# A minibinder against a bacterial NodB homology domain

The target, a bacterial NodB homology domain-containing protein: MPNVVFTIDCEGAHHDRCYTPDYIKVFEAEFVPATWLVHVSLKDPSANTNLYYHEFVHKIPSWHEMGMKVNFENERGYVEDPKERANIIWLAKDTLKSHMIKVTAFRAGAFALLPSDIPYLEEIGIVVDSSVIPDADYKMFVDWHGAPHEPYHSDKSDLKKEGNNRVLHIPVATHNGQHGYLDSGFASLEPLFEANKDCGVICLGLRDYHDSVEDLQKTIRYFRDRGAHFTTLTQAASEHYEHHEALAGVR

The starting binder, 65 residues long: MDKVLKLPDDDQDEAEIFVQYVARNLGLDVSQKEVKKFVKKLYDKYDASLTYEEIAELLKEEFGK

This is the structural model for those sequences.
């Protein structure tokens, strides 16, 4: 019986429509919590406006989880330099703090997480990352093939290997090149759900600027009919940590 | 040969970041506004996976004068 986590990339401020209110209605009607990964952008000032937070972000019910998403870019484009990437992480944390949002969950935009990012994420209090897509054709910046499918602590030098980083990676569910974002639609994702039914955590994605409301309802009911437990990224990470301690008997 | 961008399935905003990165690596001076238009044309026209080299060729054709 899997733990299922819904994660929403909150980027709707610079798109024609934000579906956050519609997703809230579904989650509340179904009594399912989610992790809302709020995008902070150095490049797009609309993502950082008080209007976006007032109209959408602050209406997310408090029993859900708030997390952080950043694109590693500035006005000059994609950022590779570790120190510039660290600055983006710190500014994003400070922006969310200025909106009274504390975060422990993270996703890198375009799944472009690098080993050099981990110490800075850990320093600001991130305990769980969901930037890993282990069996996806998506590889514009990082090719995640070969990464674990189950929750894991990564290696300092190679995030696709187990190691001693304190952050826990909860990968987005994948199957045969597809990663589990509901904008692909329920029917397209059903084989992925079946392939991952025995995984400890099934992490799925939504984008708040994409209308996947019907697909979200279908997906919730699919997993509920199969006895799934619905949770958040940080809660799943906490439960994984407790289970690992119990099995090992040591820590 | 190695496909890096799947049209139209890959996220368009993320594709814009990547395409601008490829243009920069080619030494092309392309604005964000120009990249956005270019990527929109790709998403409107193609239902295909593209390699880095195919994207580079399309960028050179559009901007490489």
């Amino acid at each position: 019986m899997p733990n299922v986590v819904f994660t929403i990339d909150c980027e709707g401020a610079h798109h024609d429509r934000c579906y956050t209110p519609d997703y809230i209605k579904v989650f509340e009607a179904e009594f399912v919590p989610a992790t809302w990964l709020v995008h902070v952008s150095l490049k797009d000032p609309s993502a950082n406006t008080n209007l976006y937070y007032h109209e959408f972000v602050h209406k997310i019910p408090s029993w859900h989880e708030m997390g952080m998403k950043v694109n590693f870019e500035n006005e000059r484009g994609y950022v590779e330099d570790p120190k510039e990437r660290a600055n983006i992480i710190w500014l994003a944390k400070d922006t969310l703090k200025s909106h009274m949002i504390k975060v422990t969950a993270f996703r890198a935009g375009a799944f472009a997480l690098l080993p050099s990012d981990i110490p800075y994420l850990e320093e600001i209090g991130i305990v769980v990352d969901s930037s890993v897509i282990p069996d996806a054709d998506y590889k514009m910046f990082v090719d995640w093939h070969g990464a674990p499918h189950e929750p894991y602590h990564s290696d300092k030098s190679d995030l696709k290997k187990e190691g001693n980083n304190r952050v826990l990676h909860i990968p987005v569910a994948t199957h045969n090149g597809q990663h589990g974002y509901l904008d692909s639609g329920f029917a397209s994702l059903e084989p992925l759900f079946e392939a991952n039914k025995d995984c400890g955590v099934i992490c799925l994605g939504l984008r708040d600027y994409h209308d996947s409301v019907e697909d979200l309802q279908k997906t919730i009911r699919y997993f509920r009919d199969r006895g799934a437990h619905f949770t958040t990224l940080t809660q799943a990470a906490s439960e994984h940590y407790e289970h690992h301690e119990a099995l090992a008997g040591v820590r | 040969m190695d496909k890096v961008l799947k049209l139209p399935d890959d996220d368009q905003d993320e594709a814009e970041i990547f395409v601008q990165y490829v243009a920069r690596n080619l030494g092309l001076d392309v604005s964000q506004k120009e990249v956005k238009k270019f990527v929109k044309k790709l998403y409107d026209k193609y239902d295909a996976s593209l390699t880095y080299e195919e994207i580079a060729e399309l960028l050179k054709e559009e901007f490489g004068k």

The site consisted mostly of target loops, with a nonpolar surface at Y78, Y138, M140 and F141 and charged residues including E11, K43, K69 and R207. The binder met it mainly through its N-terminal segment and first helix. All structures and outcomes here were computed, and none was measured.

## The N-terminal segment and the start of helix 1

The predicted interface of D2Q/D11P/A15E was far worse than that of the starting design, which remained the incumbent. Binder D2 had paired with target K139, and D11 with target R207 and Y209. Removing both carboxylates may have mattered, but the mutant had no reliable pose from which to judge.

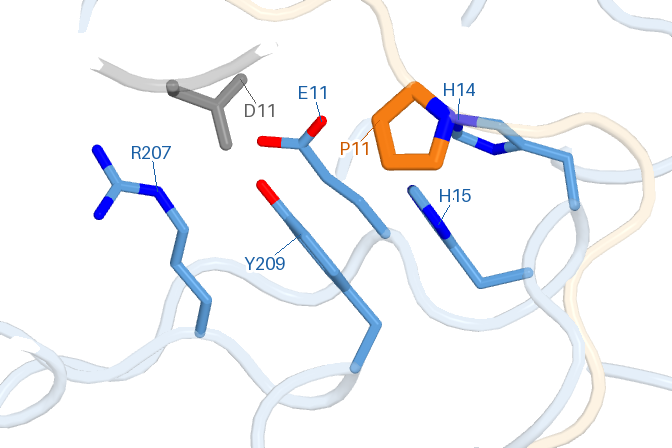
D11P overlaid on the earlier pose near target R207 and Y209, with the old side chain gray, the new one orange and target residues blue. Here and below, any dashes link polar atoms that lie close in one sampled model; some don't hold up in repeat predictions, and the text doesn't count them.

With the incumbent as the baseline, D10A raised predicted affinity and was adopted. Aspartate had lain against target Y138 and M140, whereas alanine touched only Y138. Taking a charge off this nonpolar surface plausibly helped, and binder V4 gained a backbone hydrogen bond to target K139.

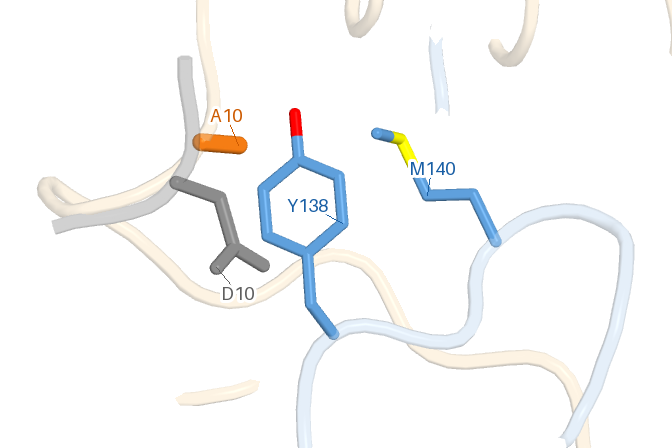
D10A beside target Y138 and M140.

Incorporating K3R/Q12E/E16D boosted predicted affinity, and all three mutations were carried forward. Arginine kept lysine's contact with target M140 and added hydrogen bonds to the backbone of M140 and F141, while binder M1 settled onto target F141, V142 and D143. Position 12 had no persistent partner, and position 16 lost its salt bridge to target K43. Arginine's many donors offered a possible explanation, though it was not tested alone.

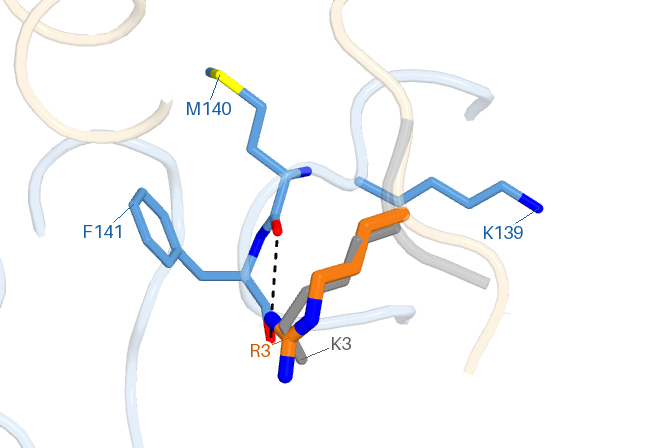
K3R beside target K139, M140 and F141.

For predicted binding, K6H/D13S/A15N was highly detrimental and was discarded. Serine 13 replaced a like-charge approach to target E11 with a hydrogen bond to target N71, and position 15 still only grazed target M140. However, histidine 6 touched target Y138 instead of forming lysine's salt bridge to D137, and binder M1 lost its packing. These losses may have outweighed the relief of repulsion.

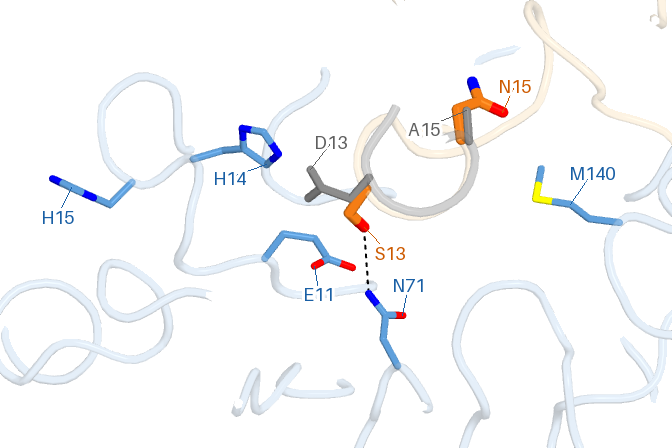
D13S and A15N with target E11, N71 and M140.

The predicted effect of A10V was weaker binding, so alanine stayed. Valine touched target M140 as well as Y138, just as aspartate had. Since both fared worse than alanine, size probably mattered here, and charge could not be the whole explanation.

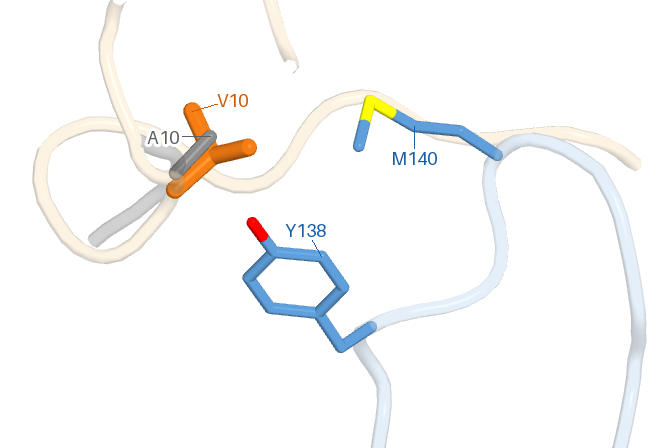
A10V beside target Y138 and M140.

## Helix 1 and the loop leading into it

I17M/Y21F gave a better predicted interface and became the incumbent. Methionine contacted the same target residues as isoleucine (N71, E73, Y78 and F141), and phenylalanine kept tyrosine's packing against Y78 and F141. Binder Q20 gained a hydrogen bond to target K43. The flexible, unbranched methionine may have fitted better, although the unchanged partners did not establish this.

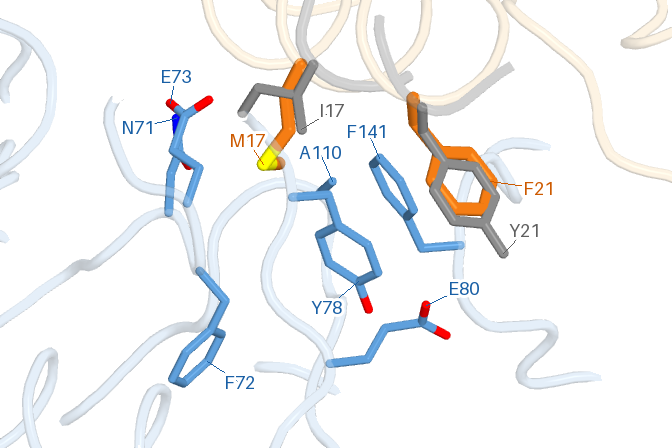
I17M and Y21F among target N71, E73, Y78 and F141.

Relative to that incumbent, E14D/Q20R lowered predicted affinity and was set aside. Binder E14 had formed a salt bridge to target K69 and hydrogen bonds to Y138 and the A110 backbone; the shorter aspartate kept only the Y138 bond. Arginine 20 paired with target E73 but brought positive charge close to K43, glutamine's former partner. Either mutation could have been responsible.

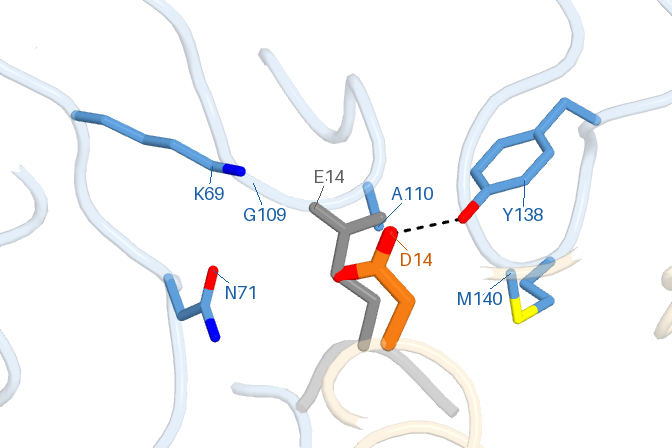
E14D near target K69, A110 and Y138.

Introducing D11S/E14D also reduced predicted affinity, leaving the incumbent in place. Serine 11 removed a like-charge approach to target E11 but gave up the hydrogen bond to target Y209. Aspartate 14 held both of glutamate's hydrogen bonds this time, yet again lacked the salt bridge to target K69, suggesting that reach mattered.

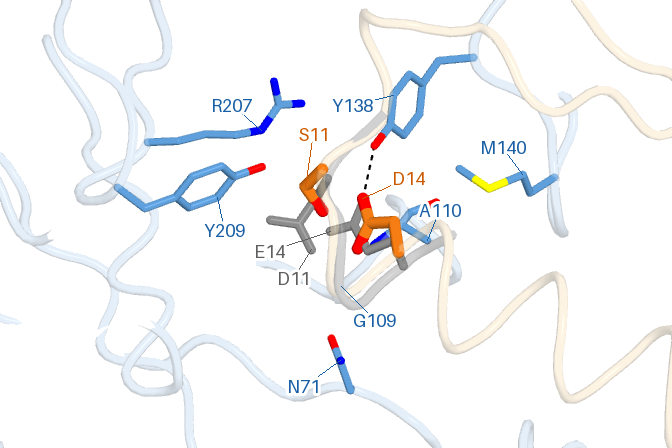
D11S and E14D with target A110, Y138, R207 and Y209.

As far as predicted binding went, A10F was severely detrimental and was dropped. The ring lay against target H210 instead of Y138, and binder D11 lost its backbone hydrogen bond to Y138. A bulky residue apparently could not occupy alanine's place without disturbing the loop.

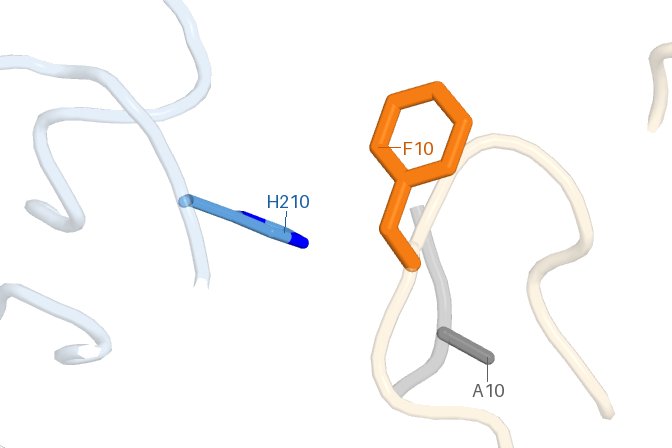
A10F near target H210, with the old binder overlaid on the new pose.

With F21Y, predicted binding became neither stronger nor weaker, and phenylalanine was retained. Both rings rested on target Y78 and F141, so the hydroxyl seemed unimportant. This reversal pointed to I17M as the likely source of the earlier gain.

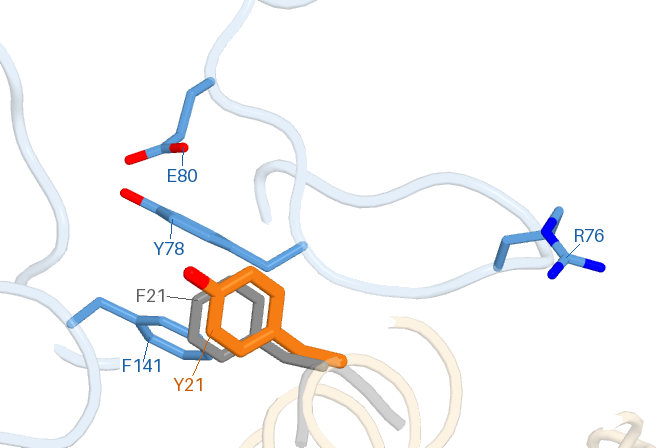
F21Y beside target Y78 and F141.

## The N-terminus and the polar contacts

The predicted interface of M1F/D11S/E14D was worse than the incumbent's, and the mutant was not kept. Phenylalanine 1 covered the same target residues as methionine: K139, F141, V142 and D143. Positions 11 and 14 again lost their respective bonds to target Y209 and K69, a loss that the new ring evidently did not offset.

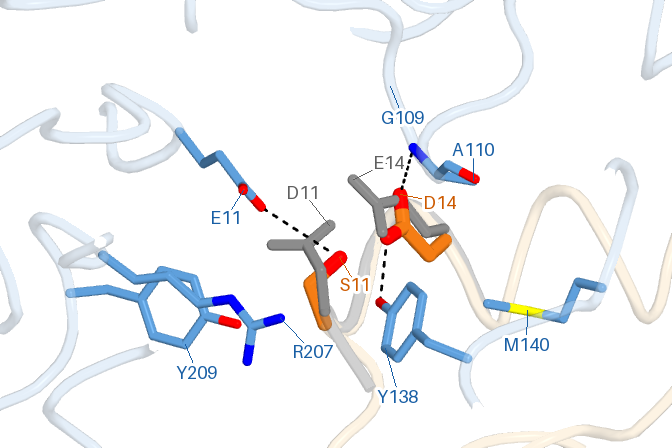
D11S and E14D with target A110, Y138 and R207.

D9Q/F21Y kept predicted affinity near baseline, so the incumbent stood. Binder residue 9 hydrogen-bonded to target R207 through its own backbone, which glutamine could do as well as aspartate. Tyrosine 21 once more preserved the packing against target Y78 and F141.

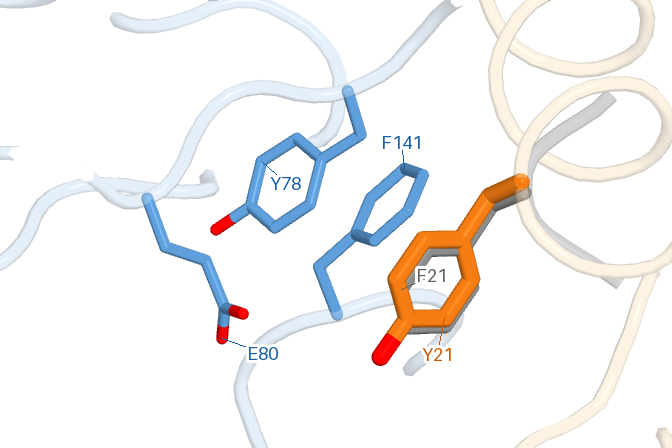
F21Y with target Y78, E80 and F141.

Incorporating M1F alone reduced predicted affinity, and methionine stayed. Its four target partners were unchanged, so the contacts did not explain the decline. A flexible chain may have followed this surface better than a rigid ring.

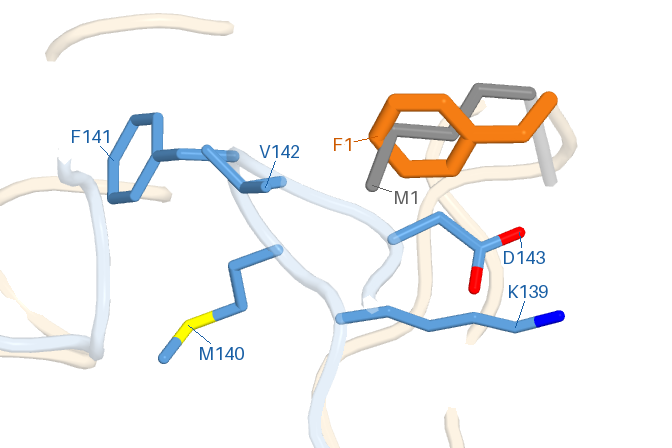
M1F beside target K139, F141, V142 and D143.

For predicted binding, D9E was essentially neutral and was not adopted. The backbone hydrogen bond to target R207 survived the longer side chain, consistent with a contact that depended little on residue identity.

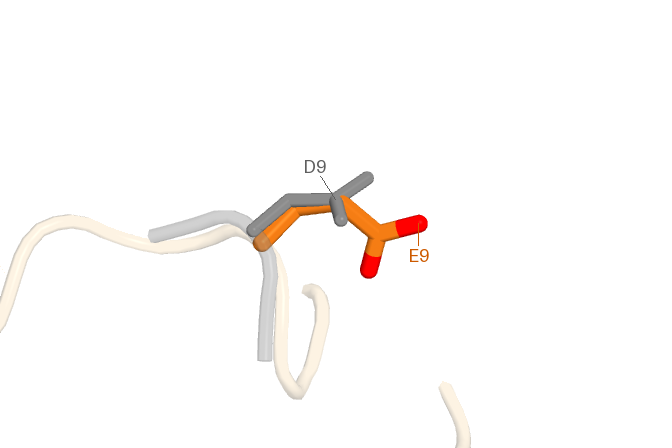
D9E, with no target residue close enough to be drawn.

The predicted effect of D2T/E14A/Q32Y was much weaker binding, and the incumbent remained. Alanine 14 touched target A110 and M140 but made none of glutamate's polar bonds. Tyrosine 32 still contacted target K43 but lost glutamine's hydrogen bond to the E75 backbone. Position 2 only brushed target K139 in either form, while binder M1 lost most of its packing. Stripping position 14 was a plausible cause, but was not isolated.

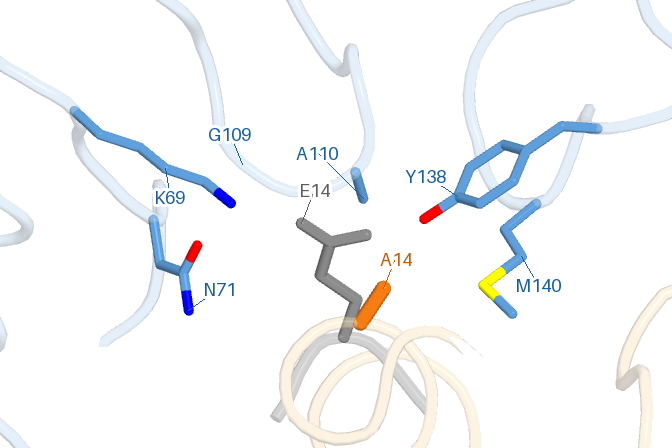
E14A near target K69, A110, Y138 and M140.

## The interface as a whole

The best design carried K3R/D10A/Q12E/E16D/I17M/Y21F and was predicted to bind far better than the start, with a confidently modelled interface. In this complex, binder E12 also formed a salt bridge to target R17.

Its sequence: MDRVLKLPDADEDEADMFVQFVARNLGLDVSQKEVKKFVKKLYDKYDASLTYEEIAELLKEEFGK

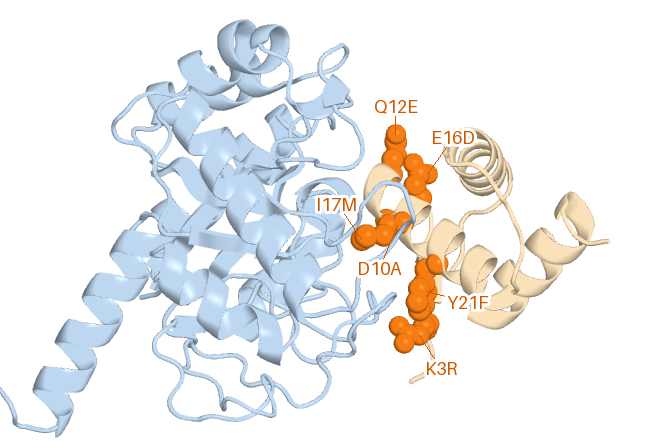
The final complex, with the target pale blue, the binder pale orange and side chains differing from the start as orange spheres.

The predictions favored nonpolar cover for target Y78, M140 and F141: methionine at binder position 17, phenylalanine at 18 (never varied), and either phenylalanine or tyrosine at 21. Along target K139 to D143, they favored methionine over phenylalanine at position 1, with R3 and V4 bonding to the target backbone. Position 10 did best as a small alanine against target Y138, whereas position 9 tolerated aspartate, glutamate or glutamine.

The polar side appeared to need glutamate at 14, long enough to reach target K69. Every mutant that replaced it fared worse, as did those replacing binder K6, D11, D13, Q20 or Q32, although always alongside other mutations. The predictions thus argued against bulk at position 10, a ring at position 1, and shortening or removing the carboxylate at 14.